# Fitting a minibinder to the loops of MsrB

This site on peptide methionine sulfoxide reductase MsrB poses a problem of mixed chemistry. Aromatic and methionine side chains lie among arginines and aspartates, largely on loops, so a binder must cover greasy surface without stranding the charges beside it. Our candidate is a helical minibinder of 63 residues.

Target sequence: MSNKVIKSDEEWRQELTPEQYEVTRRGGTERAFTGPYVNEKGEGSYKCVGCGTELFSSGTKFDSGTGWPSFTEPANLEHVELRPDDTYGMRRTEVVCKTCNAHLGHVFDDGPRDQGGTRYCINGCALDFEPSSQG

Starting binder: NKYKEMRKAAKRFVKMIKKYLRKKKGISPKKRKILKEMIEFFEEGKGPPDPNEMGERIEKLLQ

Computed backbone of the complex, before any changes:
């Protein structure tokens, strides 16, 4: 029914950088302020690094001060899946690309109150930014 | 600002957990594994931006 991108683990390792693989396929988290797009201010689309599905838009990106790219909502709710995540003895909500099952990050309820109160905290290396205007 | 708050809280939580592991007797293997994983989480900088919810969770685990 759904349009899925299914690849072997070996295929993902060959197509992704080690950091991208560790985050998107193994559920790792890049260190704060070390990944791309933390300070990205340009207009455009943030696509899944694994499959190219549009996940977030510059229009919902905000500076959370946390060291990870942050968004108030996805570009399309049908492109992401939210899952319970009890790892590390924590209780978080994981954000996953619905098309290729890439781990993207987590969602929290401490976002801007005037924009719905939600913060999607996303690993920058899981994203591929496509500027809408040429530079 | 928020990053600095996260790092300060993470250091406090690591100290609390390490003290508990050193002093408490009879910690189950499952609970010990969870607590060591929490230390890894905080030391690697994987912390959430609001540590207050984490503090309550940690306090419950250390009871």
């Amino acid at each position: 029914m759904s349009n899925k991108v299914i690849k072997s683990d070996e295929e993902w390792r060959q197509e992704l950088t080690p950091e991208q693989y560790e985050v998107t396929r193994r559920g790792g988290t890049e260190r704060a302020f070390t990944g791309p797009y933390v300070n990205e201010k340009g207009e455009g689309s943030y696509k899944c690094v694994g499959c190219g599905t549009e996940l977030f838009s510059s229009g919902t990106k905000f500076d959370s001060g946390t060291g990870w790219p942050s968004f108030t909502e996805p570009a399309n709710l049908e492109h992401v899946e939210l899952r319970p995540d009890d790892t590390y003895g924590m209780r978080r909500t994981e954000v996953v690309c619905k098309t290729c099952n890439a781990h993207l990050g987590h969602v929290f309820d401490d976002g801007p109150r005037d924009q719905g109160g939600t913060r999607y905290c996303i690993n920058g290396c899981a994203l591929d930014f496509e500027p809408s205007s040429q530079g | 600002n928020k990053y600095k708050e996260m790092r300060k809280a993470a250091k406090r939580f690591v100290k609390m957990i390490k003290k508990y592991l050193r002093k408490k007797k009879g910690i189950s293997p499952k609970k010990r594994k969870i607590l060591k994983e929490m230390i890894e989480f905080f030391e690697e900088g994987k912390g959430p931006p609001d540590p207050n919810e984490m503090g309550e969770r940690i306090e419950k685990l250390l009871q």

All structures and changes in binding here are computed, with nothing measured. Each round mutates the parent, meaning the best design so far, and is judged against it. Mutations are always in the binder.

## The binder's loop and surrounding helices

Round 1 makes Asp50Ser, with which affinity for the target will probably stay put. This removes a charge from the loop between helices 2 and 3. Neither the starting design nor the variant can be placed reliably on MsrB, so there are no contacts to interpret, and the parent stays.

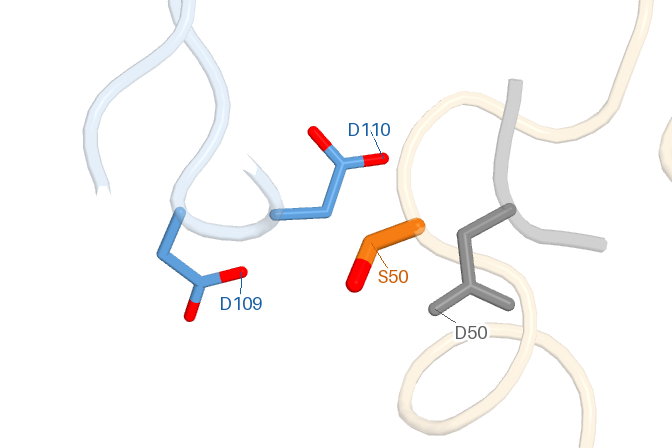
Asp50Ser with target Asp109 and Asp110, showing the old side chain in gray, the new one in orange and target residues in blue. Only one of the repeated predictions is pictured each time, with dashes for its possible hydrogen bonds; some don't hold up in repeat predictions, and the text doesn't count them.

In round 2, one would expect the Arg57Lys variant to bind more weakly than the parent. Helix 3 keeps its positive charge but loses a guanidinium group, a versatile hydrogen-bond donor. That may matter, although both binding modes are too uncertain to tell.

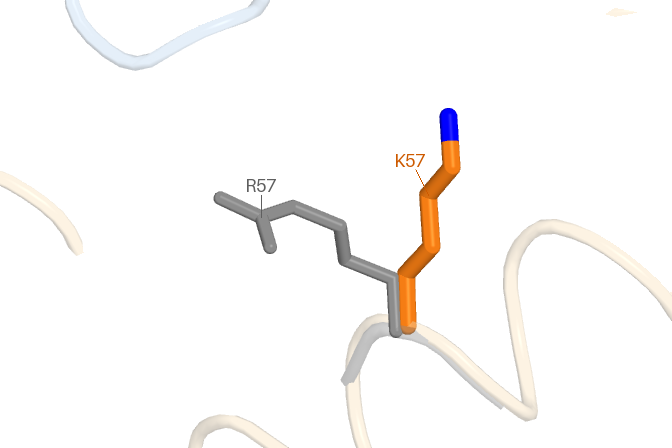
Arg57Lys, with the old binder laid onto the new pose and no target residue near enough to draw.

Tyr3Phe, in round 3, presumably leaves binding on par with the parent's. The hydroxyl on this helix 1 ring seems to matter little in a binder that still has no settled position. Tyr3 is retained.

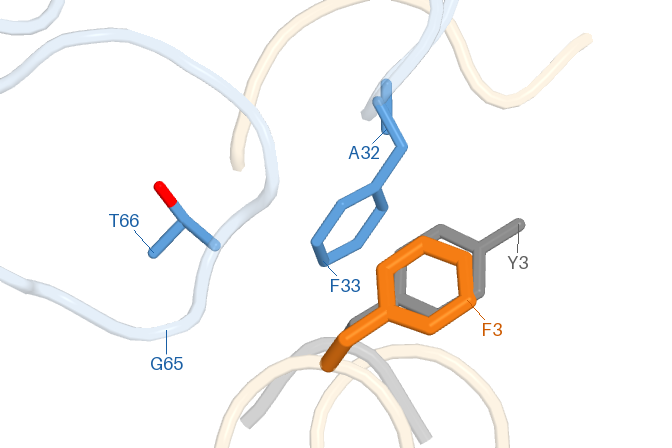
Tyr3Phe with target Ala32, Phe33, Gly65 and Thr66.

With Met6Gln + Lys46Val in round 4, affinity will probably decrease. Helix 1 gains a polar amide, while the loop trades a long, charged side chain for a short, branched one. Without a trustworthy complex, neither can be singled out, and both are dropped.

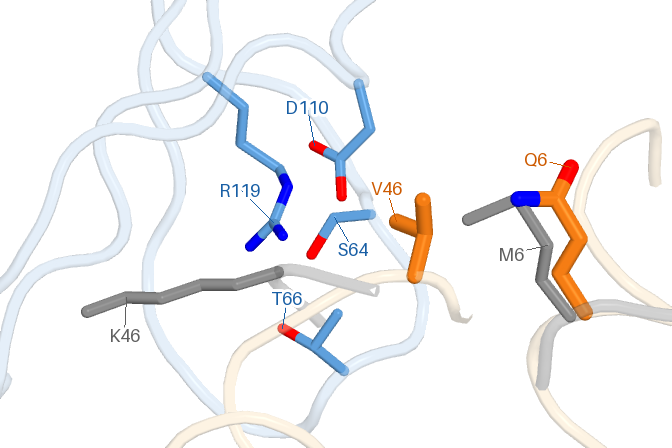
Met6Gln + Lys46Val with target Ser64, Thr66, Asp110 and Arg119, the old binder laid onto the new pose.

Round 5 brings Phe41Gln, which one would expect to bind less tightly than the parent. This suggests that the aromatic ring on helix 2 is useful, though the docking is too doubtful to show how. Phe41 stays.

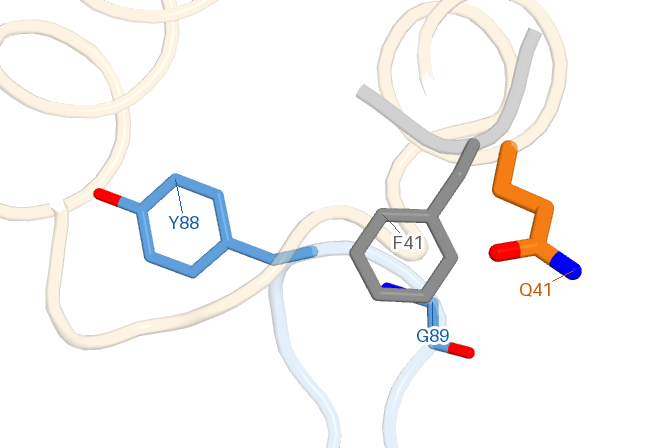
Phe41Gln with target Tyr88 and Gly89, the old binder laid onto the new pose.

## Around the target's Arg119 and Arg31

In round 6, Pro49Val presumably makes a binder far superior to the parent. The model now finds a well-defined complex, in which the backbone of binder Val49 hydrogen-bonds to target Arg119. Proline's ring restricts the backbone, so removing it plausibly lets the loop take a shape that suits the site. This variant becomes the parent.

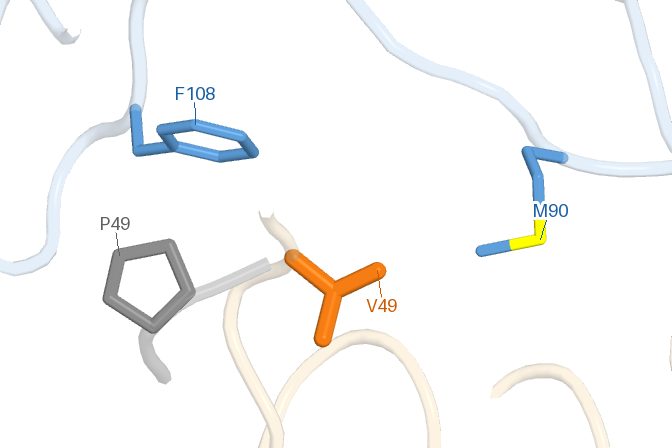
Pro49Val with target Met90 and Phe108, the old binder laid onto the new pose.

With Gly45Glu in round 7, affinity will probably rise sharply. The loop glycine has no lasting contact with MsrB, whereas glutamate reaches target Arg31 and forms a salt bridge. That charge pairing is the likely source of the gain, and Glu45 is carried forward.

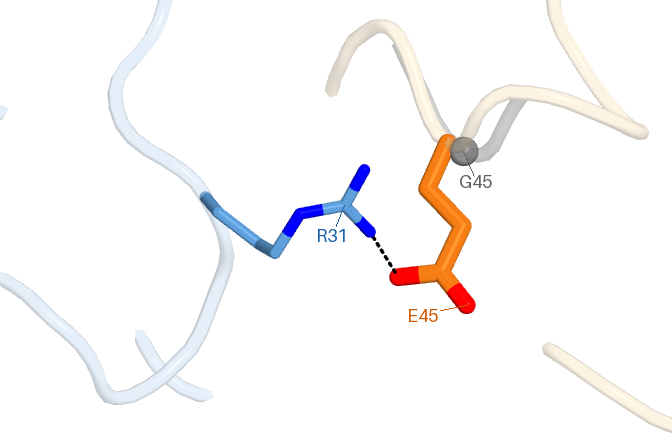
Gly45Glu with target Arg31.

Round 8 tries Lys2Arg on helix 1, expected to bind about as tightly as the parent. Lysine lies against target Gly65 and pairs with Asp110. Arginine keeps both interactions and adds target Thr66, but it approaches the like charge of target Arg119, and the bridge from binder Glu45 to Arg31 disappears. Gains and losses may cancel, and the parent is unchanged.

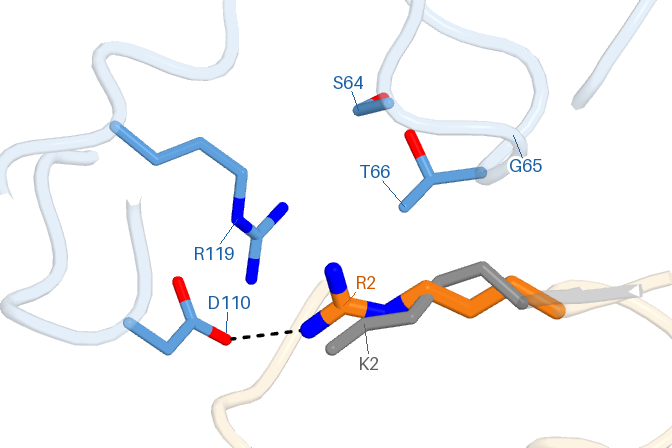
Lys2Arg with target Ser64, Gly65, Thr66, Asp110 and Arg119.

## The target's Tyr88 and Met90 patch

Phe41Arg, in round 9, presumably makes the binder far inferior to the parent. Phenylalanine rests against target Tyr88, Met90 and Arg92, and with arginine the complex is no longer reliably defined. Putting a cation on a largely nonpolar patch, beside another arginine, is probably costly. Since neutral glutamine also fares worse here, losing the ring itself seems to matter.

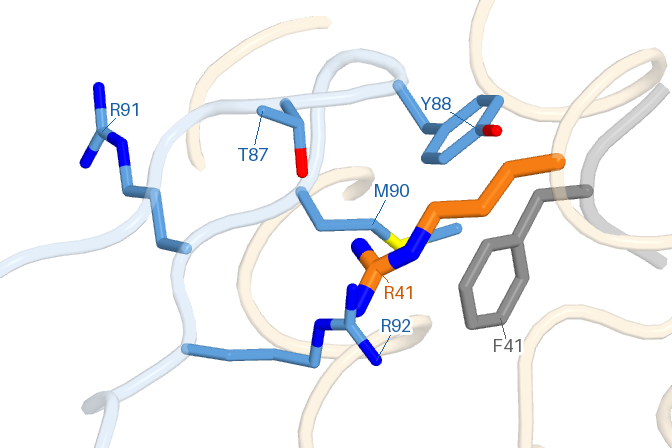
Phe41Arg laid onto the parent's pose, with target Thr87, Tyr88, Met90, Arg91 and Arg92.

With Glu37Gly + Val49Phe in round 10, affinity will probably increase. On helix 2, Glu37 leans on target Tyr88, which glycine only grazes. Phe49 gives up the backbone hydrogen bond and just brushes target Met90, Phe108 and Arg119. Elsewhere, binder Met6 shifts from target Thr66 to Trp68, and binder Ile34 meets target Gly89. The local contacts do not explain the gain, which may reflect a wider resettling. Both mutations enter the parent, their separate effects unknown.

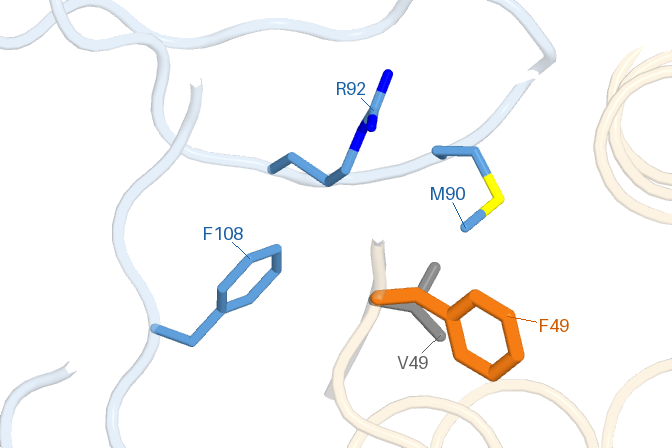
Val49Phe with target Met90, Arg92 and Phe108.

## The target's acidic Asp109 and Asp110

In round 11, one would expect Lys2Arg + Asp50Asn + Glu53Gln to bind more tightly than the parent. Binder position 2 leaves target Gly65 and Thr66 to form a salt bridge with Asp110 and a hydrogen bond to its backbone, at the price of nearing target Arg119. In the loop, Asp50 holds a negative charge close to that same aspartate. Asn50 keeps the packing, removes the repulsion and hydrogen-bonds to target Asp109. Position 53, on helix 3, has no persistent partner before or after. All three mutations are kept.

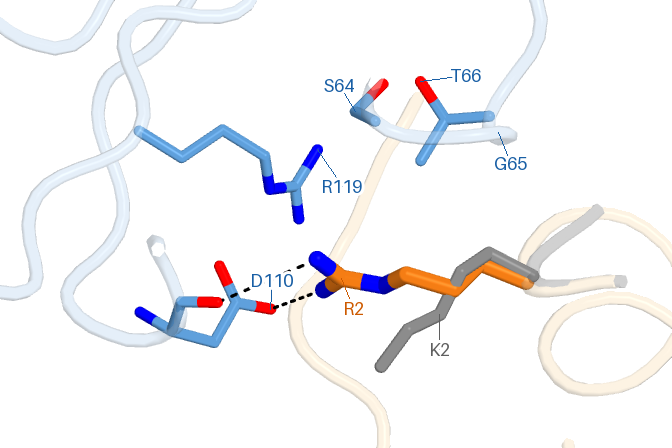
Lys2Arg in the triple variant, with target Ser64, Gly65, Thr66, Asp110 and Arg119.

Round 12 makes the reversal Arg2Lys, presumably leaving binding level with the parent's. Lysine exchanges the bonds to target Asp110 for packing against Ser64 and Gly65. Arg2 stays, but the preceding gain now seems to belong to the other mutations. Contacts point to Asn50, although it is never tested alone. Asp50Ser removes the same charge to no apparent benefit, perhaps because that earlier binder has no settled position.

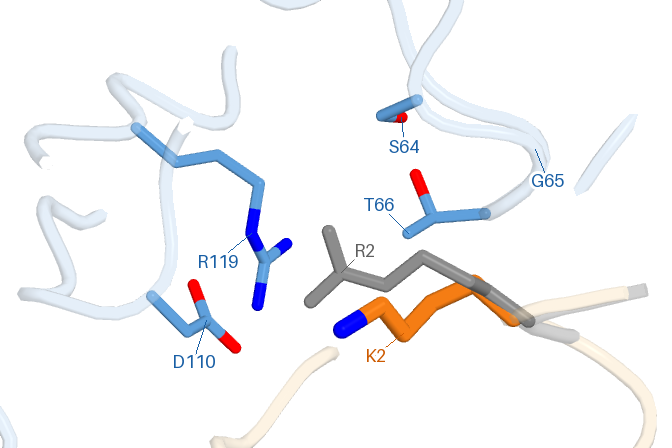
Arg2Lys with target Ser64, Gly65, Thr66, Asp110 and Arg119.

## Across the target's Thr29, Trp68 and Tyr88 loops

With Glu40Phe + Glu45Gln + Gly47Thr in round 13, affinity will probably fall steeply. Position 40 on helix 2 lies against target Tyr88 either way. Gln45 loses the salt bridge to target Arg31 and merely skims Tyr88, while binder Lys46 comes off that ring. Gly47 lightly touches target Thr29, Trp68 and Arg92, whereas threonine presses on Thr29 and hydrogen-bonds to Arg92. The lost charge pair is a natural suspect given round 7, but replacing a flexible glycine could also strain the loop. None is kept.

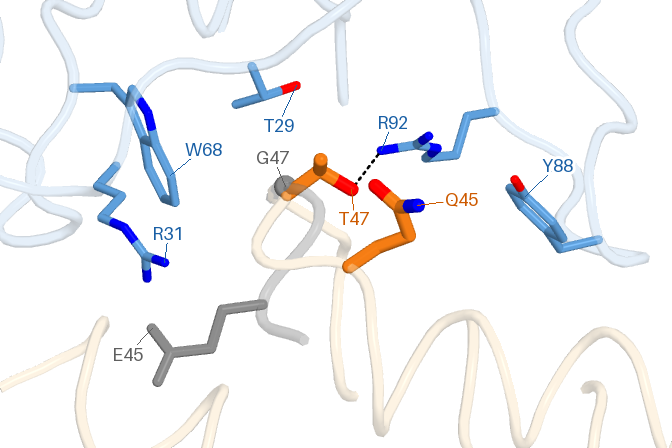
Glu45Gln + Gly47Thr with target Thr29, Arg31, Trp68, Tyr88 and Arg92.

In round 14, the Met6Ser variant is expected to bind about as tightly as the parent. The short serine loses methionine's contact with target Trp68. Binder Arg2 also loses its bond to the Asp110 backbone, and binder Phe49 leaves target Met90. In apparent compensation, the Phe49 backbone bonds to target Arg119 and binder Asn50 settles against target Phe108. The parent keeps Met6.

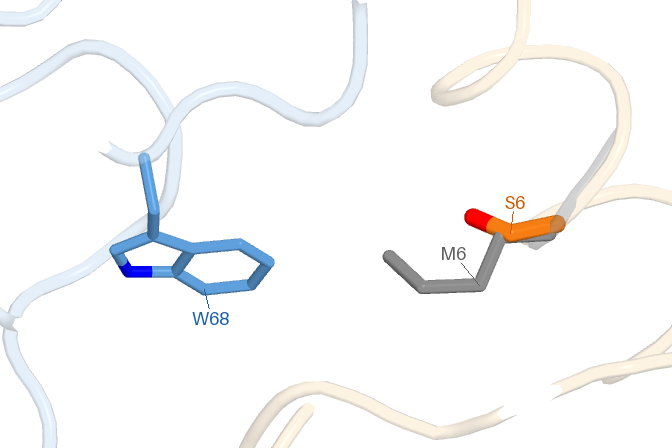
Met6Ser with target Trp68.

Met38Ile + Phe49Met + Arg57Glu, in round 15, presumably gives a binder inferior to the parent. On helix 2, Ile38 keeps contact with target Gly89 and adds Met90, but loses the main-chain hydrogen bond to Tyr88. Met49 swaps packing against target Met90 for a backbone bond to Arg119. Glu57 relieves the like-charge approach to target Arg91 while still lying against it, and bonds to its backbone instead of Gly89's.

The effects spread: binder Met6 moves from target Trp68 to Thr66, binder Pro48 and Asn50 pick up target His106 and Phe108 respectively, and binder Glu40 leaves target Tyr88. These mixed changes identify no single cause, and the parent stands.

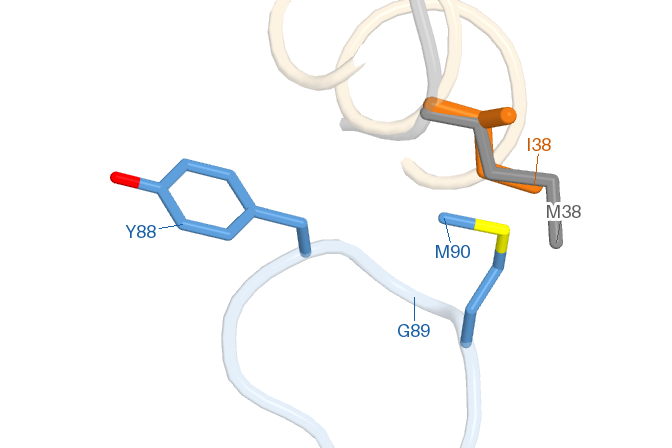
Met38Ile with target Tyr88, Gly89 and Met90.

With Gly37Glu + Phe41Arg + Lys46Arg in round 16, affinity will probably drop a long way. In the parent, Gly37 grazes target Tyr88, Phe41 covers the patch around Met90, and Lys46 lies on Tyr88 while its backbone bonds to target Thr29. The variant has no dependable placement and is set aside. Phe41Arg could account for this, given its effect alone, though the other mutations may contribute.

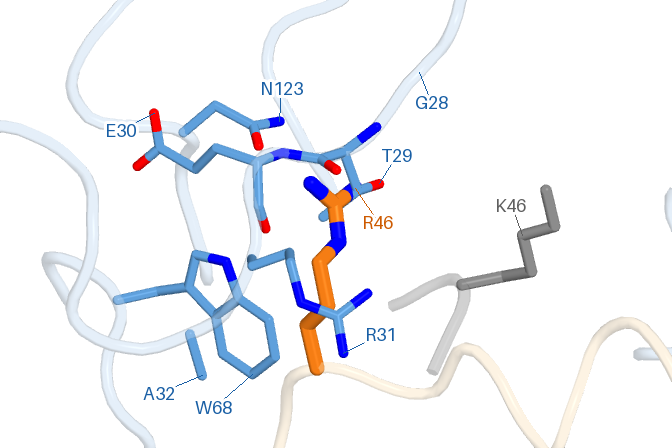
Lys46Arg laid onto the parent's pose, with target residues including Thr29, Arg31 and Trp68.

## The whole interface

The best design is the one from round 11, predicted to bind far better than the start through a confidently modelled interface. It carries Lys2Arg + Glu37Gly + Gly45Glu + Pro49Phe + Asp50Asn + Glu53Gln.

Final binder: NRYKEMRKAAKRFVKMIKKYLRKKKGISPKKRKILKGMIEFFEEEKGPFNPNQMGERIEKLLQ

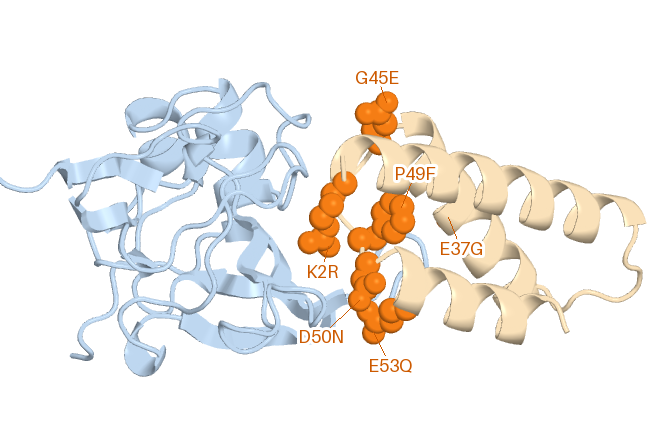
The final complex, with the target in pale blue, the binder in pale orange and side chains that differ from the start as orange spheres.

The predictions favor a nonpolar center with well-matched polar edges. The clearest preferences in the binder are an aromatic ring at 41 against target Tyr88, Met90 and Arg92, an acid at 45 facing target Arg31, and a hydrophobic residue such as valine or phenylalanine in place of proline at 49. More tentatively, they favor a neutral amide at 50 beside the target's aspartates, and arginine at 57.

Binder Tyr3, Met38 and Lys46 add packing and backbone hydrogen bonds. Binder Pro48 sits against target Trp68, Phe108 and Cys121, and binder Phe42 and Met54 against target Met90, though these positions are never varied. Position 2 accepts lysine or arginine, and position 6 tolerates serine. The predictions argue against a polar or charged residue at 41, proline at 49, and giving up the negative charge at 45.